# An antibody Fv against a Tateyamaria Hpt domain-containing protein

Our target is an Hpt domain-containing protein from Tateyamaria, possibly just one domain of it.

Target sequence: MAIDHDALKKLLDIVGGDPEDLAEFIEDFIEIAPNLVAEMRDGSSAADWEKVRIAAHTLKSNAKDLGAPDLSELSKALEDQCKTGNTAESVVLIDQIAAQTTAATAGLSEIDPATL

Starting Fv, with the heavy and light chains each numbered sequentially: VH: DVQLQESGPSLVKPSQTLSLTCSVTGDSVAENDWSWIRKFPGNRLEYMGYVDSEGETYYNPSLKSRISITRDTSKNQYYLDLNSVTTEDTATYYCANGDLEYWGQGTLVTVSA VL: DIVLTQSPATLSVTPGNSVSLSCRASQSVWRFLHWYQQKSHESPRLLIKFAKFLESGIPSRFSGSGSGTDFTLSINSVETEDFGMYFCQQSFMLPLTFGGGTKLEIK

Structure prediction before any mutation:
Amino acid sequence: MAIDHDALKKLLDIVGGDPEDLAEFIEDFIEIAPNLVAEMRDGSSAADWEKVRIAAHTLKSNAKDLGAPDLSELSKALEDQCKTGNTAESVVLIDQIAAQTTAATAGLSEIDPATL
Amino acid sequence: DVQLQESGPSLVKPSQTLSLTCSVTGDSVAENDWSWIRKFPGNRLEYMGYVDSEGETYYNPSLKSRISITRDTSKNQYYLDLNSVTTEDTATYYCANGDLEYWGQGTLVTVSA
Amino acid sequence: DIVLTQSPATLSVTPGNSVSLSCRASQSVWRFLHWYQQKSHESPRLLIKFAKFLESGIPSRFSGSGSGTDFTLSINSVETEDFGMYFCQQSFMLPLTFGGGTKLEIK
Repeated sequence: MAIDHDALKKLLDIVGGDPEDLAEFIEDFIEIAPNLVAEMRDGSSAADWEKVRIAAHTLKSNAKDLGAPDLSELSKALEDQCKTGNTAESVVLIDQIAAQTTAATAGLSEIDPATL
Repeated sequence: DVQLQESGPSLVKPSQTLSLTCSVTGDSVAENDWSWIRKFPGNRLEYMGYVDSEGETYYNPSLKSRISITRDTSKNQYYLDLNSVTTEDTATYYCANGDLEYWGQGTLVTVSA
Repeated sequence: DIVLTQSPATLSVTPGNSVSLSCRASQSVWRFLHWYQQKSHESPRLLIKFAKFLESGIPSRFSGSGSGTDFTLSINSVETEDFGMYFCQQSFMLPLTFGGGTKLEIK
């Protein structure tokens, strides 16, 4: 999975141009993203689709900003399933999101914000 | 400069629908997310919901059966409808962008018989 | 819903002194905590985003700190224009929620 460096450069500008501040956002995402996937799994198991929708929405936005567009697109698809009640495929989609979360966090952990 | 301006009636009777318009200049309603927030007497703020750039909505569960947010991209406006109002819906209503960075001036809506 | 608890409810200060305002979340919001100022008859004004990043145009006497559940807004050398209401707001989880506010008033 390729990390979108242009998205990271935009985020660097938003946080005031300090690579250490961007590194903090990256570290936060690496910690948060697996927790959002856990929320999706918990909500799906309990048929609490509003919980799943909210977690998917949060991951969609954060993944886009942190340069993981494929993860963002998968998260949007799950959010849309929850909105329409078309949740029969949700377990499969959550598994795909979990895999892309692992790939995105690994890719982000390799990024040196000072080199952007 | 992004500017938002609320408009609509200042007085609504119980059981009626409260309808407000937000007019946006300096940004495109079609390309961004737009929110409604209200502030009750006593300084309590409540996030009501949003409409996103694809026209999809989120509504606070506290309002889900009564709220509708829509938009008209040709007029660069978006709207709040709140059905079946009671005196507890008396508040100042604000429109804002999705990041809650730019807010309208707010409009006081009083629900009274 | 994530509950944000602000303290104190009212803070009286002599201009020139420094103050700190507290916001505590009922569960972790990571760094997704923002601070607003609202003066009488005005709309909320964003001061601090993501716990510590000063919004463009906001005086440097404002600063923010914290993460997770405990957050602080600090105003160094309060000026008369700073009196008003201060709200925290979390953006980690829908619905977005606000704290109950701290009123900053002249002593």

Every structure and binding outcome here comes from computational prediction, and none has been measured.

## Heavy CDR-H2 and the light-chain loops

We begin with a pair of swaps in CDR-H2, heavy E56->R and heavy Y58->F. E56 only grazes the target's K83, while Y58 rests against the target's R53. The predicted interaction with the target suffers. The variant cannot be placed reliably, so we have no new contacts to read. An arginine might be repelled by the lysine nearby, but the lost tyrosine hydroxyl could also matter. We keep the starting design as the parent sequence.

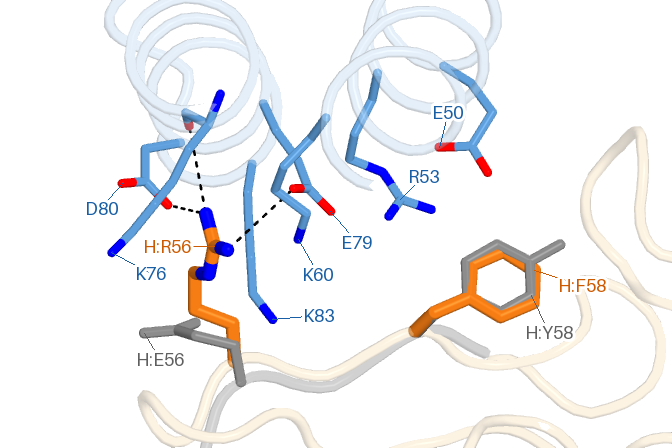
Heavy E56->R and Y58->F near target R53, K76, E79 and K83, with old side chains in gray, new ones in orange and target residues in blue. Here and below, any dashes link polar atoms that lie close in one sampled model; the text goes by what most predictions agree on, which may be fewer bonds.

Next we evaluate light W30->R, in CDR-L1, where the tryptophan lies across the target's E31 and I32. The result is a looser predicted binder than the parent sequence, with no dependable model of the complex. Arginine looks like a natural partner for a glutamate, but perhaps it cannot replace a flat ring against the isoleucine. The tryptophan stays.

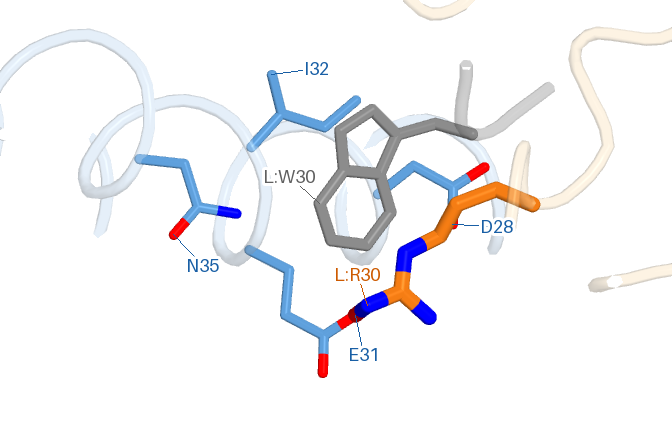
Light W30->R, with target D28, E31, I32 and N35.

Over in CDR-L3 we try light F92->Y. The phenylalanine sits against target I32 and T58 and makes a backbone hydrogen bond to T58. So, the variant versus the parent sequence: they are predicted to bind about the same. The tyrosine keeps the backbone bond, but now touches target L36 and hydrogen bonds to target E39. It seems to trade one set of contacts for another of similar worth, and we stay with phenylalanine.

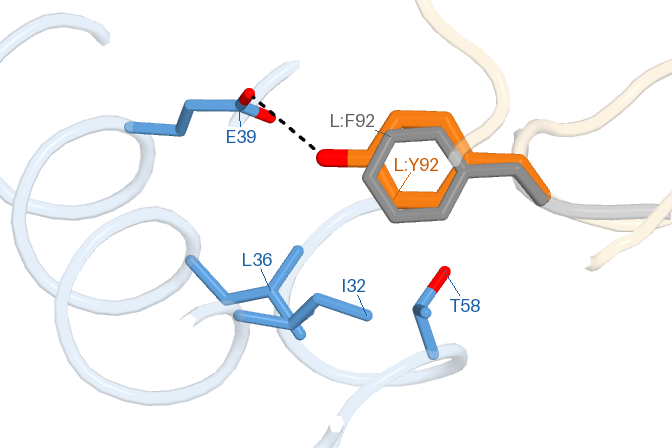
Light F92->Y, with target I32, L36, E39 and T58.

This step combines light W30->K with light K52->H. W30 covers target E31 and I32, and K52, in CDR-L2, forms salt bridges with target D21 and E24. Together, the swaps render the binder less sticky toward the target in the prediction, and no clear binding arrangement emerges. We have removed a ring and also replaced a charged partner with a mostly neutral histidine. Either could be responsible, and neither swap is kept.

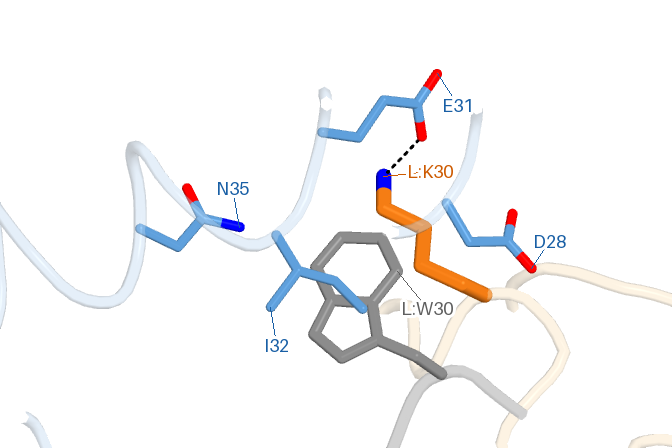
Light W30->K, with target D28, E31, I32 and N35.

Now take light M93->Q, in CDR-L3, where the methionine leans on target I54. This variant is predicted to bind the target better, probably. Glutamine touches the same isoleucine, so the contacts don't explain the gain. One guess is that a polar side chain of similar length suits a partly exposed spot. The variant with Q93 becomes the parent sequence.

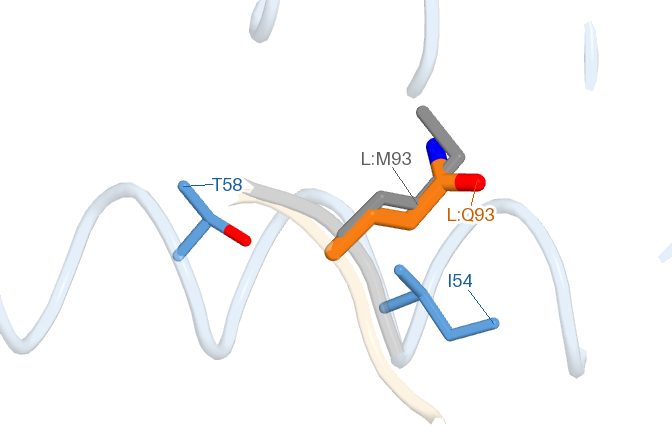
Light M93->Q, with target I54 and T58.

## The target's H57 and its acidic helix

We turn to heavy Y50->W. This CDR-H2 tyrosine both presses against the target's H57 and hydrogen bonds to it. The modelled interaction suffers badly, and the variant has no trustworthy position on the target. Tryptophan is bulkier and lacks the hydroxyl, so the likely lesson is that this site is particular about the size of the ring or its polar group. We keep Y50.

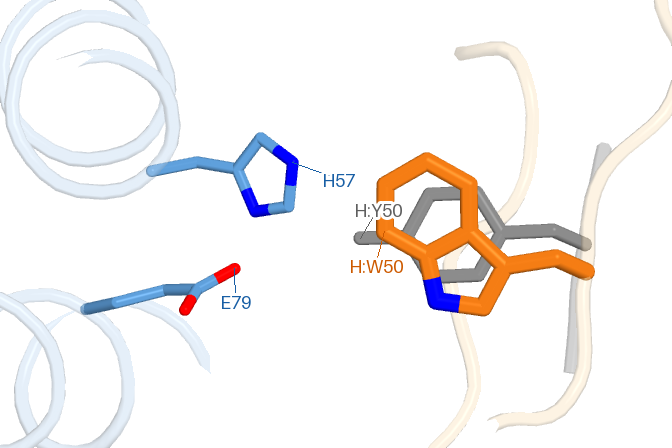
Heavy Y50->W, with target H57 and E79.

Back in CDR-L1, we evaluate light W30->E together with light R31->H. W30 contacts target E31 and I32, while R31 lies along target E24 and D28 and forms salt bridges with both. The resulting binder is predicted to be far looser than the parent sequence, and its pose is uncertain. Consider the charges: we have brought a carboxylate to an acidic helix and removed an arginine that complemented it. Both are plausible causes, and we drop the pair.

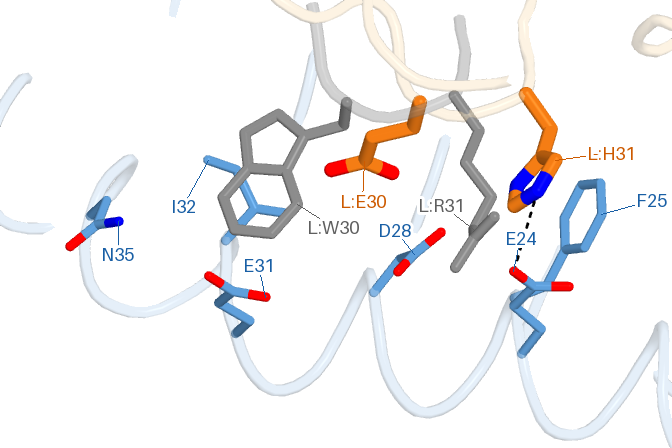
Light W30->E and R31->H, with target E24, F25, D28, E31 and I32.

What about light R31->Q by itself? This replaces the arginine paired with target E24 and D28 with a polar but neutral residue. Set against the parent sequence, the variant is predicted to bind much more weakly, and the complex cannot be modelled with any assurance. Glutamine can donate hydrogen bonds, but apparently they are no substitute for arginine's charge and reach. R31 remains.

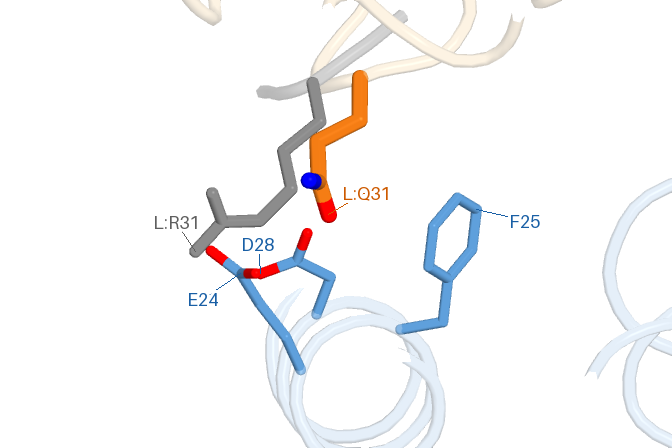
Light R31->Q, with target E24, F25 and D28.

Here we change a pair of phenylalanines, light F32->L and light F53->Y. F32, in CDR-L1, touches target N62, and F53, in CDR-L2, nestles against target V15, D21 and F25. The swaps render the binder far less sticky in the prediction, leaving no reliable structure to inspect. Leucine gives up an aromatic ring, while tyrosine brings a hydroxyl to a largely nonpolar patch beside an aspartate. We cannot divide the blame, and both are discarded.

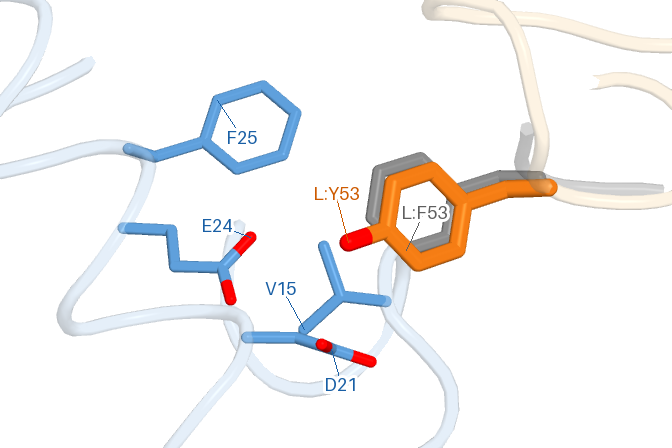
Light F53->Y, with target V15, D21, E24 and F25.

Our next swap is light W30->Y, again changing the ring that covers target E31 and I32. We expect this variant to bind the target better. The tyrosine holds on to those neighbors and also reaches target D28. A smaller ring with a polar tip plausibly fits this mixture of acidic and greasy side chains, while keeping the flat face that arginine, lysine and glutamate lack. Y30 joins the parent sequence.

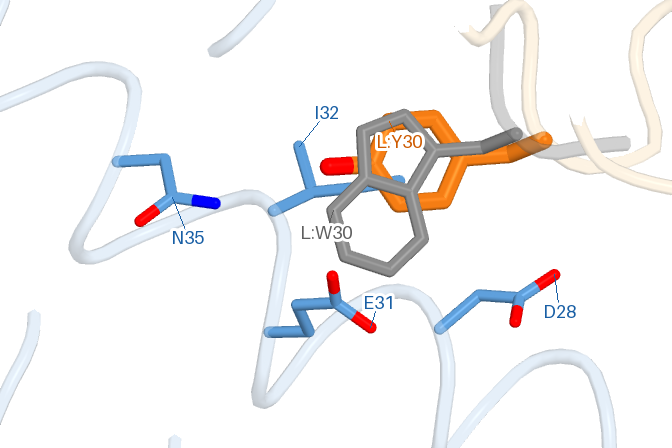
Light W30->Y, with target D28, E31, I32 and N35.

Now we pair light F32->Y with light L94->I. F32 touches target N62, and L94, in CDR-L3, sits against target H57. The predicted interaction benefits. Y32 hydrogen bonds to N62 and rests against target F25, while I94 keeps the contact with H57. Elsewhere, light F92 loses its backbone bond to target T58. The new hydroxyl is a tempting explanation, but neither swap is tested alone, so the credit belongs to the pair. Both go into the parent sequence.

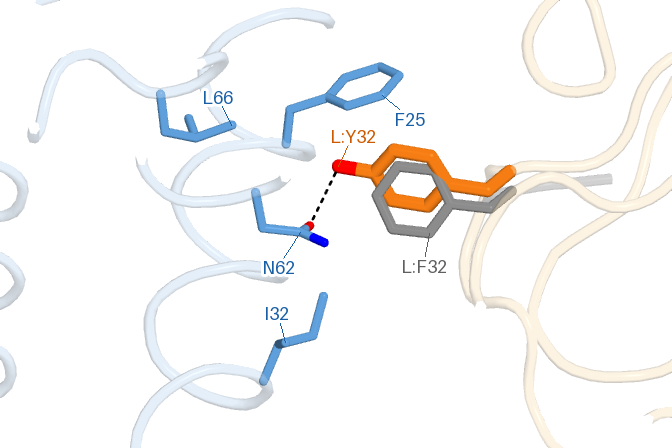
Light F32->Y, with target F25, I32, N62 and L66.

This step evaluates light R31->I. In the current parent, the arginine touches target E24 and F25 and makes its salt bridges to E24 and D28. The result is a looser predicted binder. Isoleucine keeps the contact with F25, and light F92 regains its backbone bond to target T58, but the salt bridges from position 31 are gone. Taken with the glutamine result, this suggests that charge pairing is the arginine's main contribution. We hold on to it.

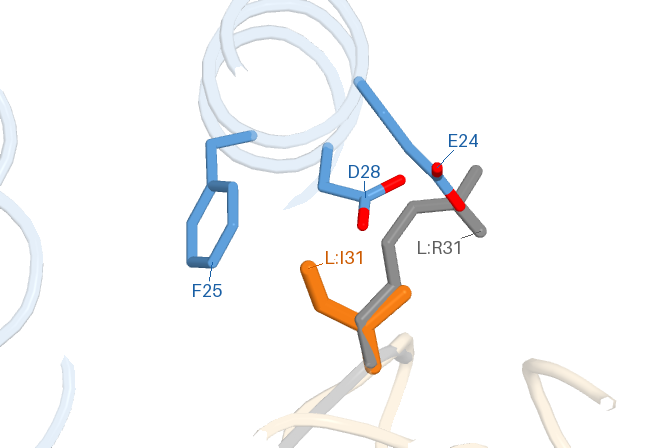
Light R31->I, with target E24, F25 and D28.

## Charged residues around the interface

Returning to CDR-H2, we shorten an acid with heavy E56->D. By now the glutamate forms a salt bridge with target K83. So, variant versus parent sequence: the predicted binding is about the same. The aspartate pairs with target K76 instead, and heavy T57 loses a backbone hydrogen bond to K83. One lysine seems to serve about as well as the other, and we leave E56 in place.

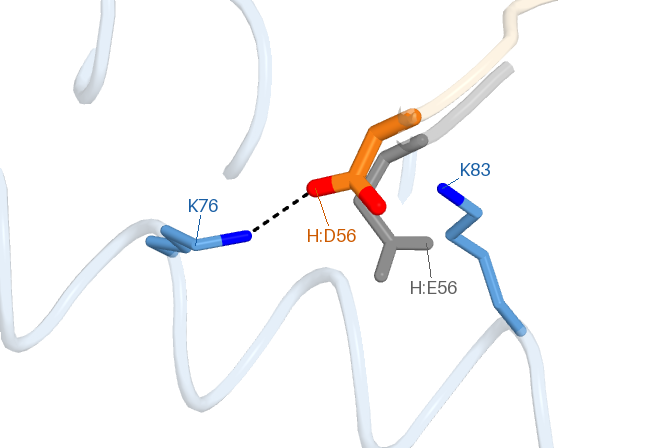
Heavy E56->D, with target K76 and K83.

Next comes light Y30->R, replacing the tyrosine that lies over target D28, E31 and I32. This swap renders the binder less sticky in the prediction, and this time we can examine the contacts. R30 still touches I32 and forms salt bridges with D28 and E31. Farther away, heavy Y50 gains a hydrogen bond to target K60, heavy D52 pairs with target K76, and light F92 recovers its backbone bond to target T58.

But notice the neighbors: light R31 loses its bridge to D28, and light Y32 comes away from target F25. The new arginine may be competing with R31 as well as giving up the ring's packing. Added salt bridges need not improve a design, and we keep Y30.

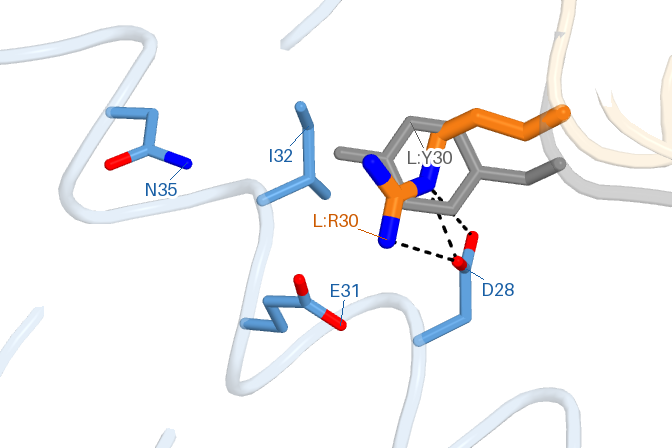
Light Y30->R, with target D28, E31, I32 and N35.

Now consider heavy Y58->D. In the current parent, this CDR-H2 tyrosine only brushes target R53. The variant is predicted to bind the target better, probably. The aspartate forms a salt bridge with R53, though it also comes close to the like-charged target E79, and heavy E56 loses its bridge to target K83. Turning a marginal contact into a charge pair appears to outweigh those costs. D58 is carried forward.

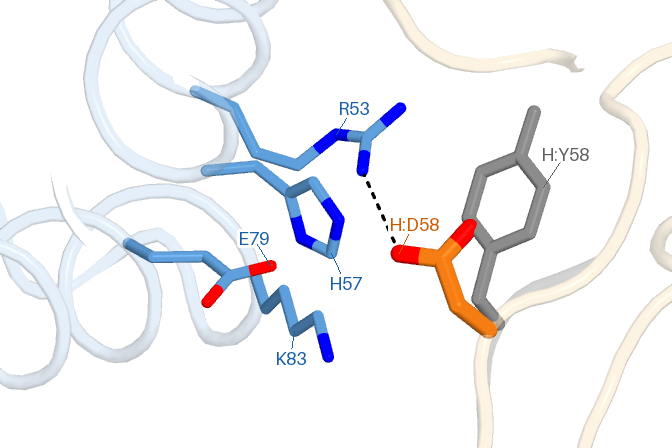
Heavy Y58->D, with target R53, H57, E79 and K83.

## The whole interface

That variant is the best design of the run. It carries heavy Y58->D and light W30->Y, F32->Y, M93->Q and L94->I. It is predicted to bind far better than the starting Fv, and its interface is modelled with confidence.

Its sequences are: VH: DVQLQESGPSLVKPSQTLSLTCSVTGDSVAENDWSWIRKFPGNRLEYMGYVDSEGETDYNPSLKSRISITRDTSKNQYYLDLNSVTTEDTATYYCANGDLEYWGQGTLVTVSA VL: DIVLTQSPATLSVTPGNSVSLSCRASQSVYRYLHWYQQKSHESPRLLIKFAKFLESGIPSRFSGSGSGTDFTLSINSVETEDFGMYFCQQSFQIPLTFGGGTKLEIK

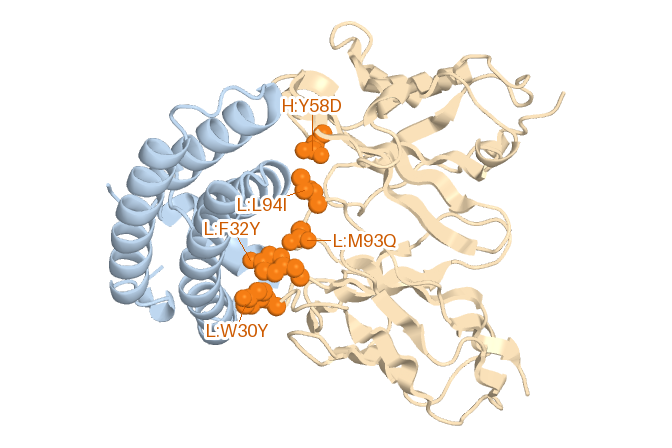
The whole final complex, with the target in pale blue, the binder in pale orange and the side chains that differ from the start as orange spheres.

So what does this target want? Along its acidic stretch, the predictions favor well-placed positive charges: light R31 against target E24 and D28, and light K52 against target D21 and E24. The evidence is strongest for R31, since K52 is never changed alone.

Around those charges, they favor aromatic rings. Light Y30 covers target D28, E31 and I32 and, in this model, hydrogen bonds to N35. Light Y32 bonds to target N62 and joins light F50 and F53 around target F25. Light 92 accepts either phenylalanine or tyrosine.

On the neighboring helix, the predictions favor heavy Y50 and light I94 against target H57, light Q93 against target I54, and an aspartate at heavy 58 for target R53. Heavy 56 can be either acid.

The things to avoid, on these predictions, are a neutral residue at light 31, a charged side chain in place of the ring at light 30, and tryptophan at heavy 50. The combinations of heavy R56 with F58, and light L32 with Y53, are also disfavored, though we cannot say which member of each is responsible.